Target: 5-formyltetrahydrofolate cyclo-ligase from Dolosicoccus paucivorans.

Target sequence: MTKQSIRQDTLNALDQMPQALRQVYEDNLLHQLLNKIQRESIKTIGFYYGFHPEIMTPHFFDTLWQEGVQIYLPRMQPKRQLTFHRYQDQDPLDVAFKDRVYQPYNEAKSIDPSQLDLLIVPGVAFKLDGHRIGHGGGYYDRLLEKSTMPTIALVFPQQVYKADAWNVQAHDCAVESLLIARKENEED

Starting minibinder: MSEDVRMAVEDMAEDLYENGGEVGEDIEDDLESFAELLGDEPDLPEFRAMVEEAFKEIEEERNQ

Every structure and effect described here comes from computational prediction, not measurement.

## Trial 1: D30A and L37A

What's the likely effect of D30A with L37A?

Result: Likely a large loss in binding. In the binder's second helix, Asp30 forms a salt bridge with target Arg80 and hydrogen-bonds to the Gly137 backbone, while Leu37 rests against target Phe97 and Arg100. Alanine offers neither the charge nor the bulk, but the variant cannot be placed reliably, and either swap could be responsible.

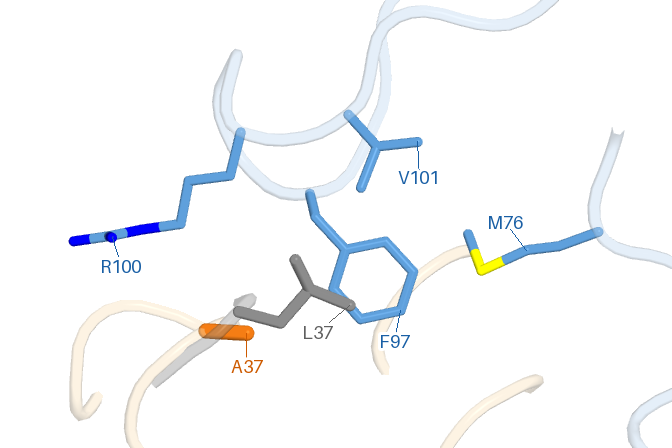
L37A, with the old side chain in gray, the new in orange, and target Met76, Phe97, Arg100 and Val101 in blue. Only one of the repeated predictions is pictured each time, with dashes for its possible hydrogen bonds; some don't hold up in repeat predictions, and the text doesn't count them.

## Trial 2: D4P and E36F

Does D4P with E36F favour or disfavour binding?

Result: The pair is predicted to disfavour binding. In the binder's first helix, Pro4 still touches target Phe97 but lacks Asp4's hydrogen bond to its backbone. In the second, Phe36 gains contact and a backbone hydrogen bond with target Arg100, which Glu36 only grazes. The lost bond may outweigh these additions.

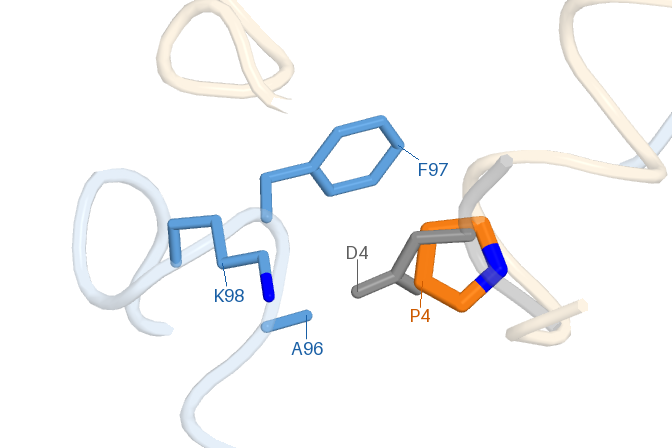
D4P beside target Ala96, Phe97 and Lys98.

## Trial 3: D15S and L37D

Is binding increased, decreased or unchanged by D15S with L37D?

Result: Sharply decreased, in the prediction. The swaps remove first-helix Asp15's salt bridges to target Arg80 and Arg142, and put a charge where Leu37 meets target Phe97. Either could hurt, and there is no trustworthy structure to show new contacts.

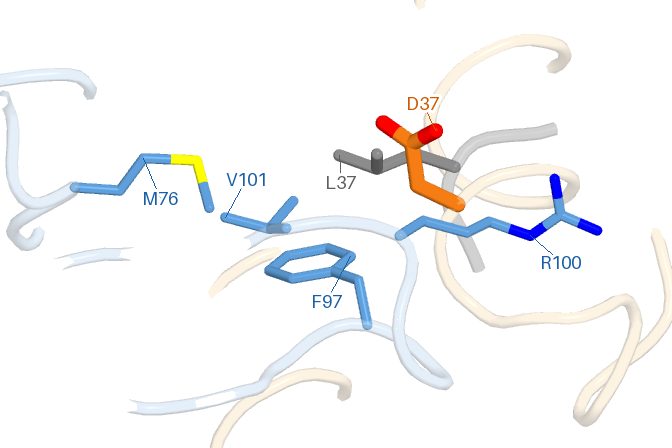
L37D with target Met76, Phe97, Arg100 and Val101.

## Trial 4: A8L and E36F

Is A8L with E36F a gain, a loss or neutral for binding?

Result: A large predicted gain, and both swaps enter the baseline. In the first helix, Ala8 has no lasting target contact, whereas Leu8 reaches target Phe97. Binder Phe36 only skims target Arg100, as Glu36 does. Covering an aromatic ring with leucine is a plausible source of the gain, although the swaps are not tested separately.

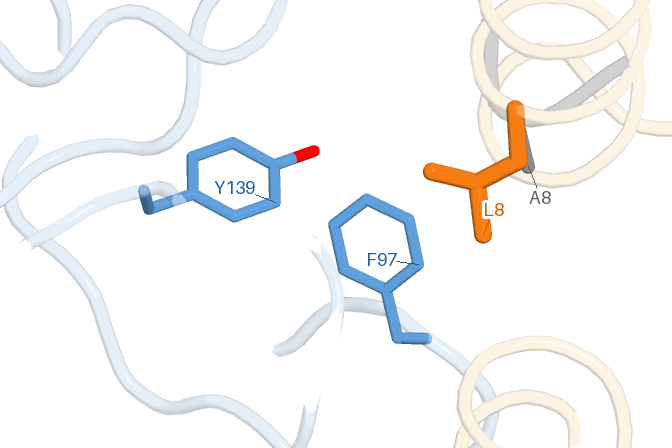
A8L with target Phe97 and Tyr139.

## Trial 5: D4E and L37E

Do D4E and L37E together raise affinity?

Result: No, predicted affinity falls steeply. Binder Glu4 touches target Ala96 and Phe97 but lacks Asp4's hydrogen bond. Binder Glu37 gains a salt bridge to target Arg100 and a hydrogen bond to His135, yet gives up leucine's contact with Phe97. The new polar bonds apparently cannot make up for what is lost.

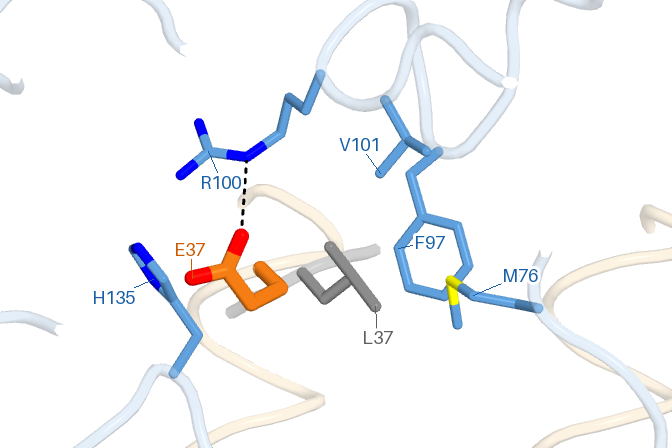
L37E among target Met76, Phe97, Arg100, Val101 and His135.

## Trial 6: F34L and F36G

Do F34L and F36G make this a better binder?

Result: No, predicted binding is about the same, so the baseline stays. In the second helix, Phe34 lies against target Arg80, Gly137 and Tyr139, while Leu34 keeps only Gly137. Binder position 36 remains at the fringe of target Arg100. Neither ring looks essential, though a restored salt bridge from binder Asp15 to target Arg142 may compensate.

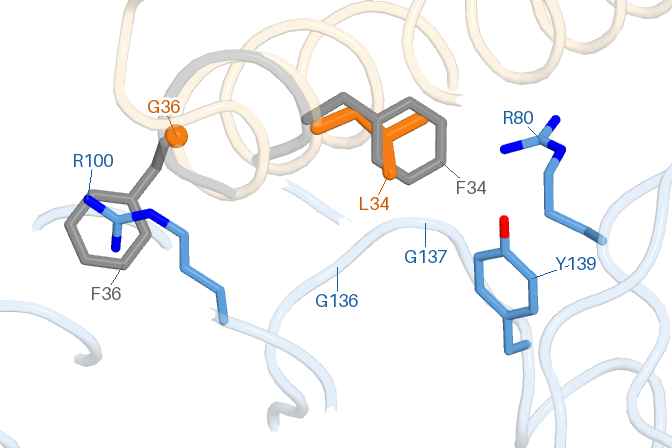
F34L and F36G with target Arg80, Arg100, Gly136, Gly137 and Tyr139.

## Trial 7: D15N

What's the likely effect of D15N?

Result: Likely no real change in binding, and the swap is not kept. Binder Asp15 pairs with target Arg80, while neutral Asn15 only brushes Arg80 and Arg142. This salt bridge seems dispensable, perhaps because binder Asp30 also engages Arg80.

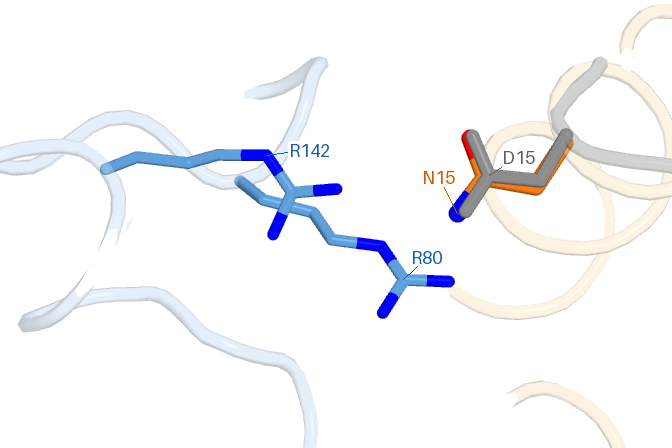
D15N near target Arg80 and Arg142.

## Trial 8: D4F

Does D4F favour or disfavour binding?

Result: It disfavours binding, as modelled. Binder Phe4 meets target Met76 and Phe97, but its ring cannot make aspartate's hydrogen bond. Binder Met7 and Leu8 also lose touch with Phe97, suggesting that the added bulk disturbs its neighbours.

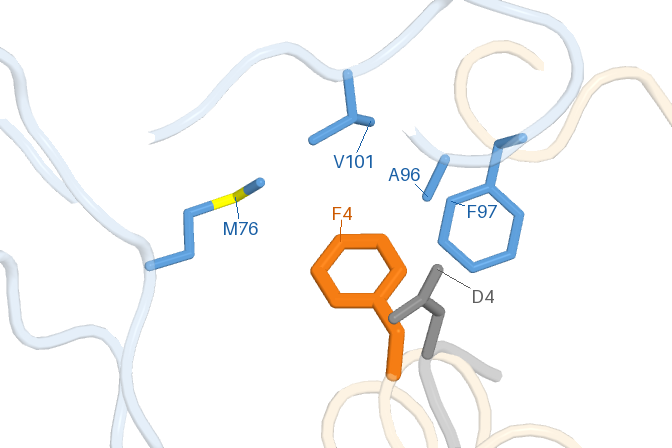
D4F with target Met76, Ala96, Phe97 and Val101.

## Trial 9: L8W

Does L8W leave binding increased, decreased or unchanged?

Result: Predicted binding is decreased. Binder Trp8 trades leucine's contact with target Phe97 for Arg80, Tyr139 and Gly137, hydrogen-bonding to the glycine's backbone. Meanwhile, the second helix loses bonds to target Arg7 and His135. Tryptophan may be too large for the spot leucine fills.

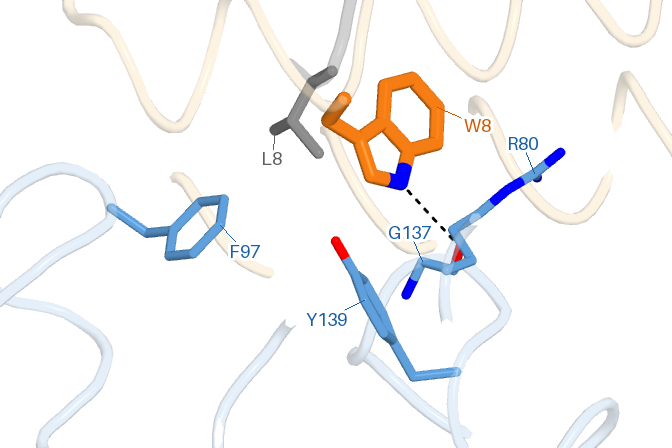
L8W among target Arg80, Phe97, Gly137 and Tyr139.

## Trial 10: M7V

Does M7V count as a gain, a loss or neutral?

Result: A predicted loss in binding. From the first helix, Met7 spans target Gln77, Pro78 and Phe97, while Val7 reaches only Pro78. Short, branched valine probably lacks the reach this surface needs, and it is also less suited to a helix.

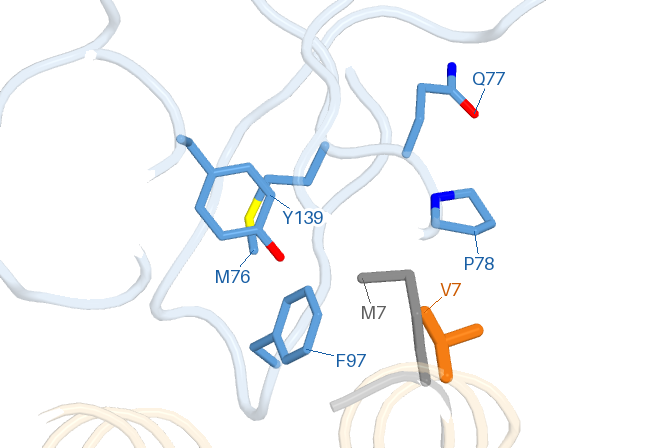
M7V with target Met76, Gln77, Pro78, Phe97 and Tyr139.

## Trial 11: D29S and F36A

Does D29S with F36A improve affinity?

Result: No, computed affinity is essentially unchanged, and the baseline stands. In the second helix, Asp29 touches target Lys3 and forms a salt bridge with Arg7, whereas Ser29 has no stable partner. Binder Ala36, like Phe36, hardly meets target Arg100. Both original side chains appear to contribute little.

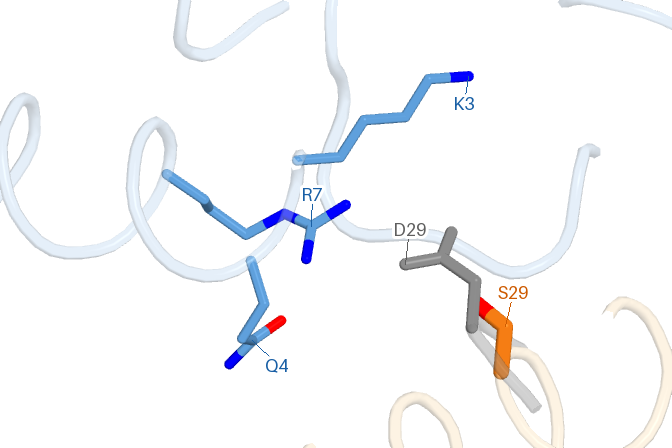
D29S near target Lys3, Gln4 and Arg7.

## Trial 12: D29F

Does D29F make a better binder?

Result: No, it is expected to bind about as well, and is not carried forward. Binder Phe29 gives up the salt bridge and lies across target Lys3, Arg7, Ile133 and Gly136. Since serine is also tolerated, this position may simply be permissive.

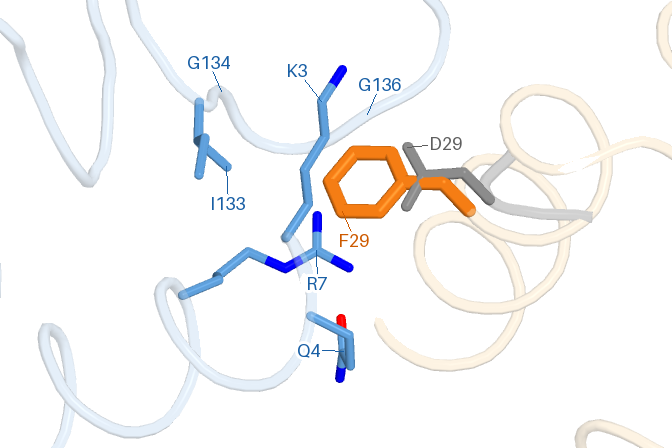
D29F with target Lys3, Gln4, Arg7, Ile133, Gly134 and Gly136.

## Trial 13: D29N and F34M

What are D29N and F34M likely to do together?

Result: Likely weaken binding. Binder Asn29 loses target Lys3 and Arg7, while Met34 keeps target Arg80 and Gly137 but loses Tyr139. Earlier trials tolerate similar losses, so these explain little. Indirect changes may matter more: binder Ser33 loses its bond to target His135, and binder Leu37 parts from target Phe97.

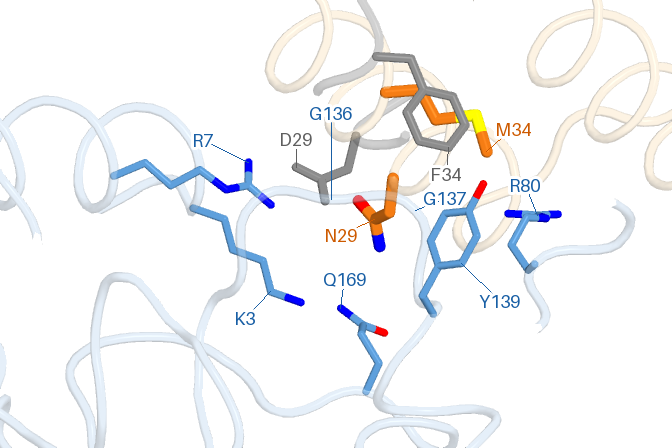
D29N and F34M with target Lys3, Arg7, Arg80, Gly137, Tyr139 and Gln169.

## Trial 14: D4E

Does D4E alone favour or disfavour binding?

Result: It favours predicted binding and joins the baseline. One carbon longer than aspartate, binder Glu4 keeps the contact and hydrogen bond with target Phe97 while also reaching Ala96. That reach may help, as may new hydrogen bonds from binder Asp29 to target Gln4. This also points to L37E as the damaging swap in trial 5.

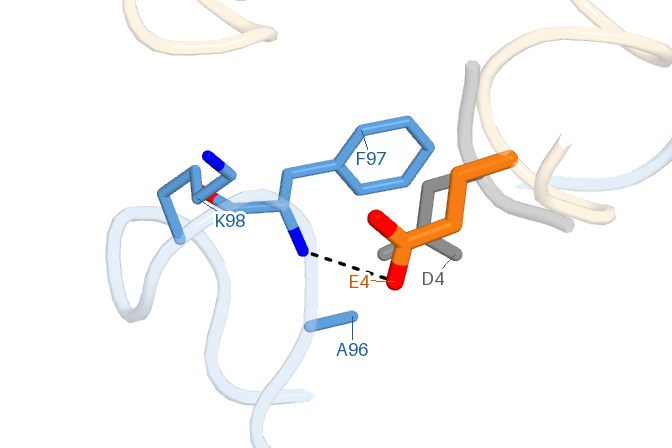
D4E beside target Ala96, Phe97 and Lys98.

## Trial 15: E4I

Is binding increased, decreased or unchanged with E4I?

Result: Greatly decreased, by prediction. Binder Ile4 still touches target Phe97 but loses both the Ala96 contact and the hydrogen bond. As with proline and phenylalanine, hydrophobic contact seems a poor substitute for bonding to the target's backbone.

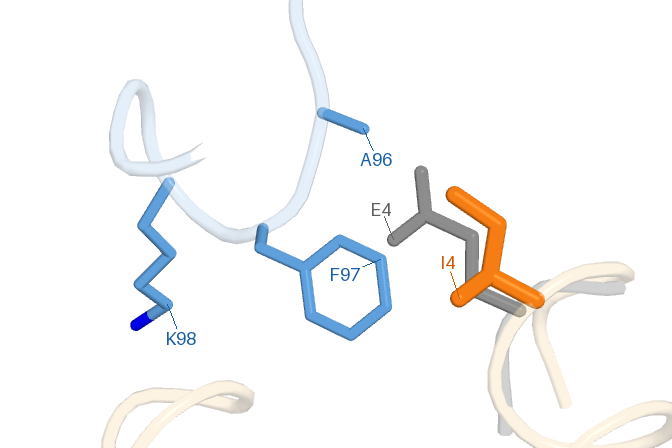
E4I beside target Ala96, Phe97 and Lys98.

## Trial 16: E4S

Is E4S a gain, a loss or neutral?

Result: A loss in modelled binding. Binder Ser4 retains contact with target Phe97, without glutamate's hydrogen bond or its contact with Ala96. Serine is polar, but probably too short for the job.

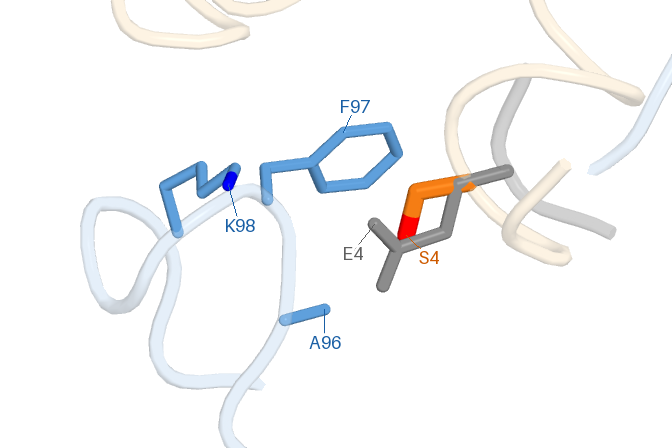
E4S beside target Ala96, Phe97 and Lys98.

## Trial 17: G39S

Is G39S a gain-of-affinity swap?

Result: No, it reduces predicted affinity. This binder loop position only grazes target Lys98 and Arg100 with either residue, so its own contacts don't explain the drop. Glycine may allow a turn that serine strains, which could also be why binder Asp29 and Glu32 lose contacts with target Gln4.

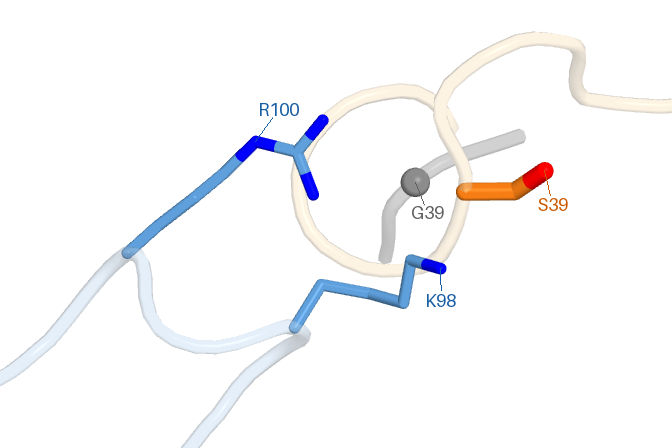
G39S near target Lys98 and Arg100.

## The final design

The best design comes from trial 14. It carries D4E, A8L and E36F, and is predicted to bind far better than the start.

Final sequence: MSEEVRMLVEDMAEDLYENGGEVGEDIEDDLESFAFLLGDEPDLPEFRAMVEEAFKEIEEERNQ

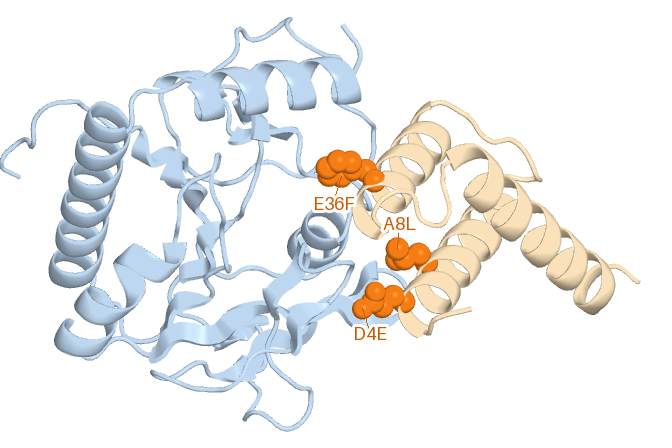
The final complex, with the target pale blue, the binder pale orange and the side chains changed by D4E, A8L and E36F as orange spheres.

## What this target wants

The predictions favour a binder built around target Phe97. Binder position 4 does best with an acidic side chain that hydrogen-bonds to that residue's backbone, glutamate ahead of aspartate. Leucines at 8 and 37 supply hydrophobic contact with Phe97, and a long, flexible methionine at 7 covers target Gln77 and Pro78.

Binder Asp30, which links target Arg80 and Gly137, is worth keeping, though it is never tested alone. Binder positions 15, 29 and 36 look more forgiving, and 34 accepts leucine alongside F36G.

The predictions argue against nonpolar or very short side chains at 4, valine at 7, tryptophan at 8, serine at 39, and D29N combined with F34M. They particularly favour keeping Leu37: every variant with alanine or an acid there, each carrying a second swap, is predicted to bind far worse.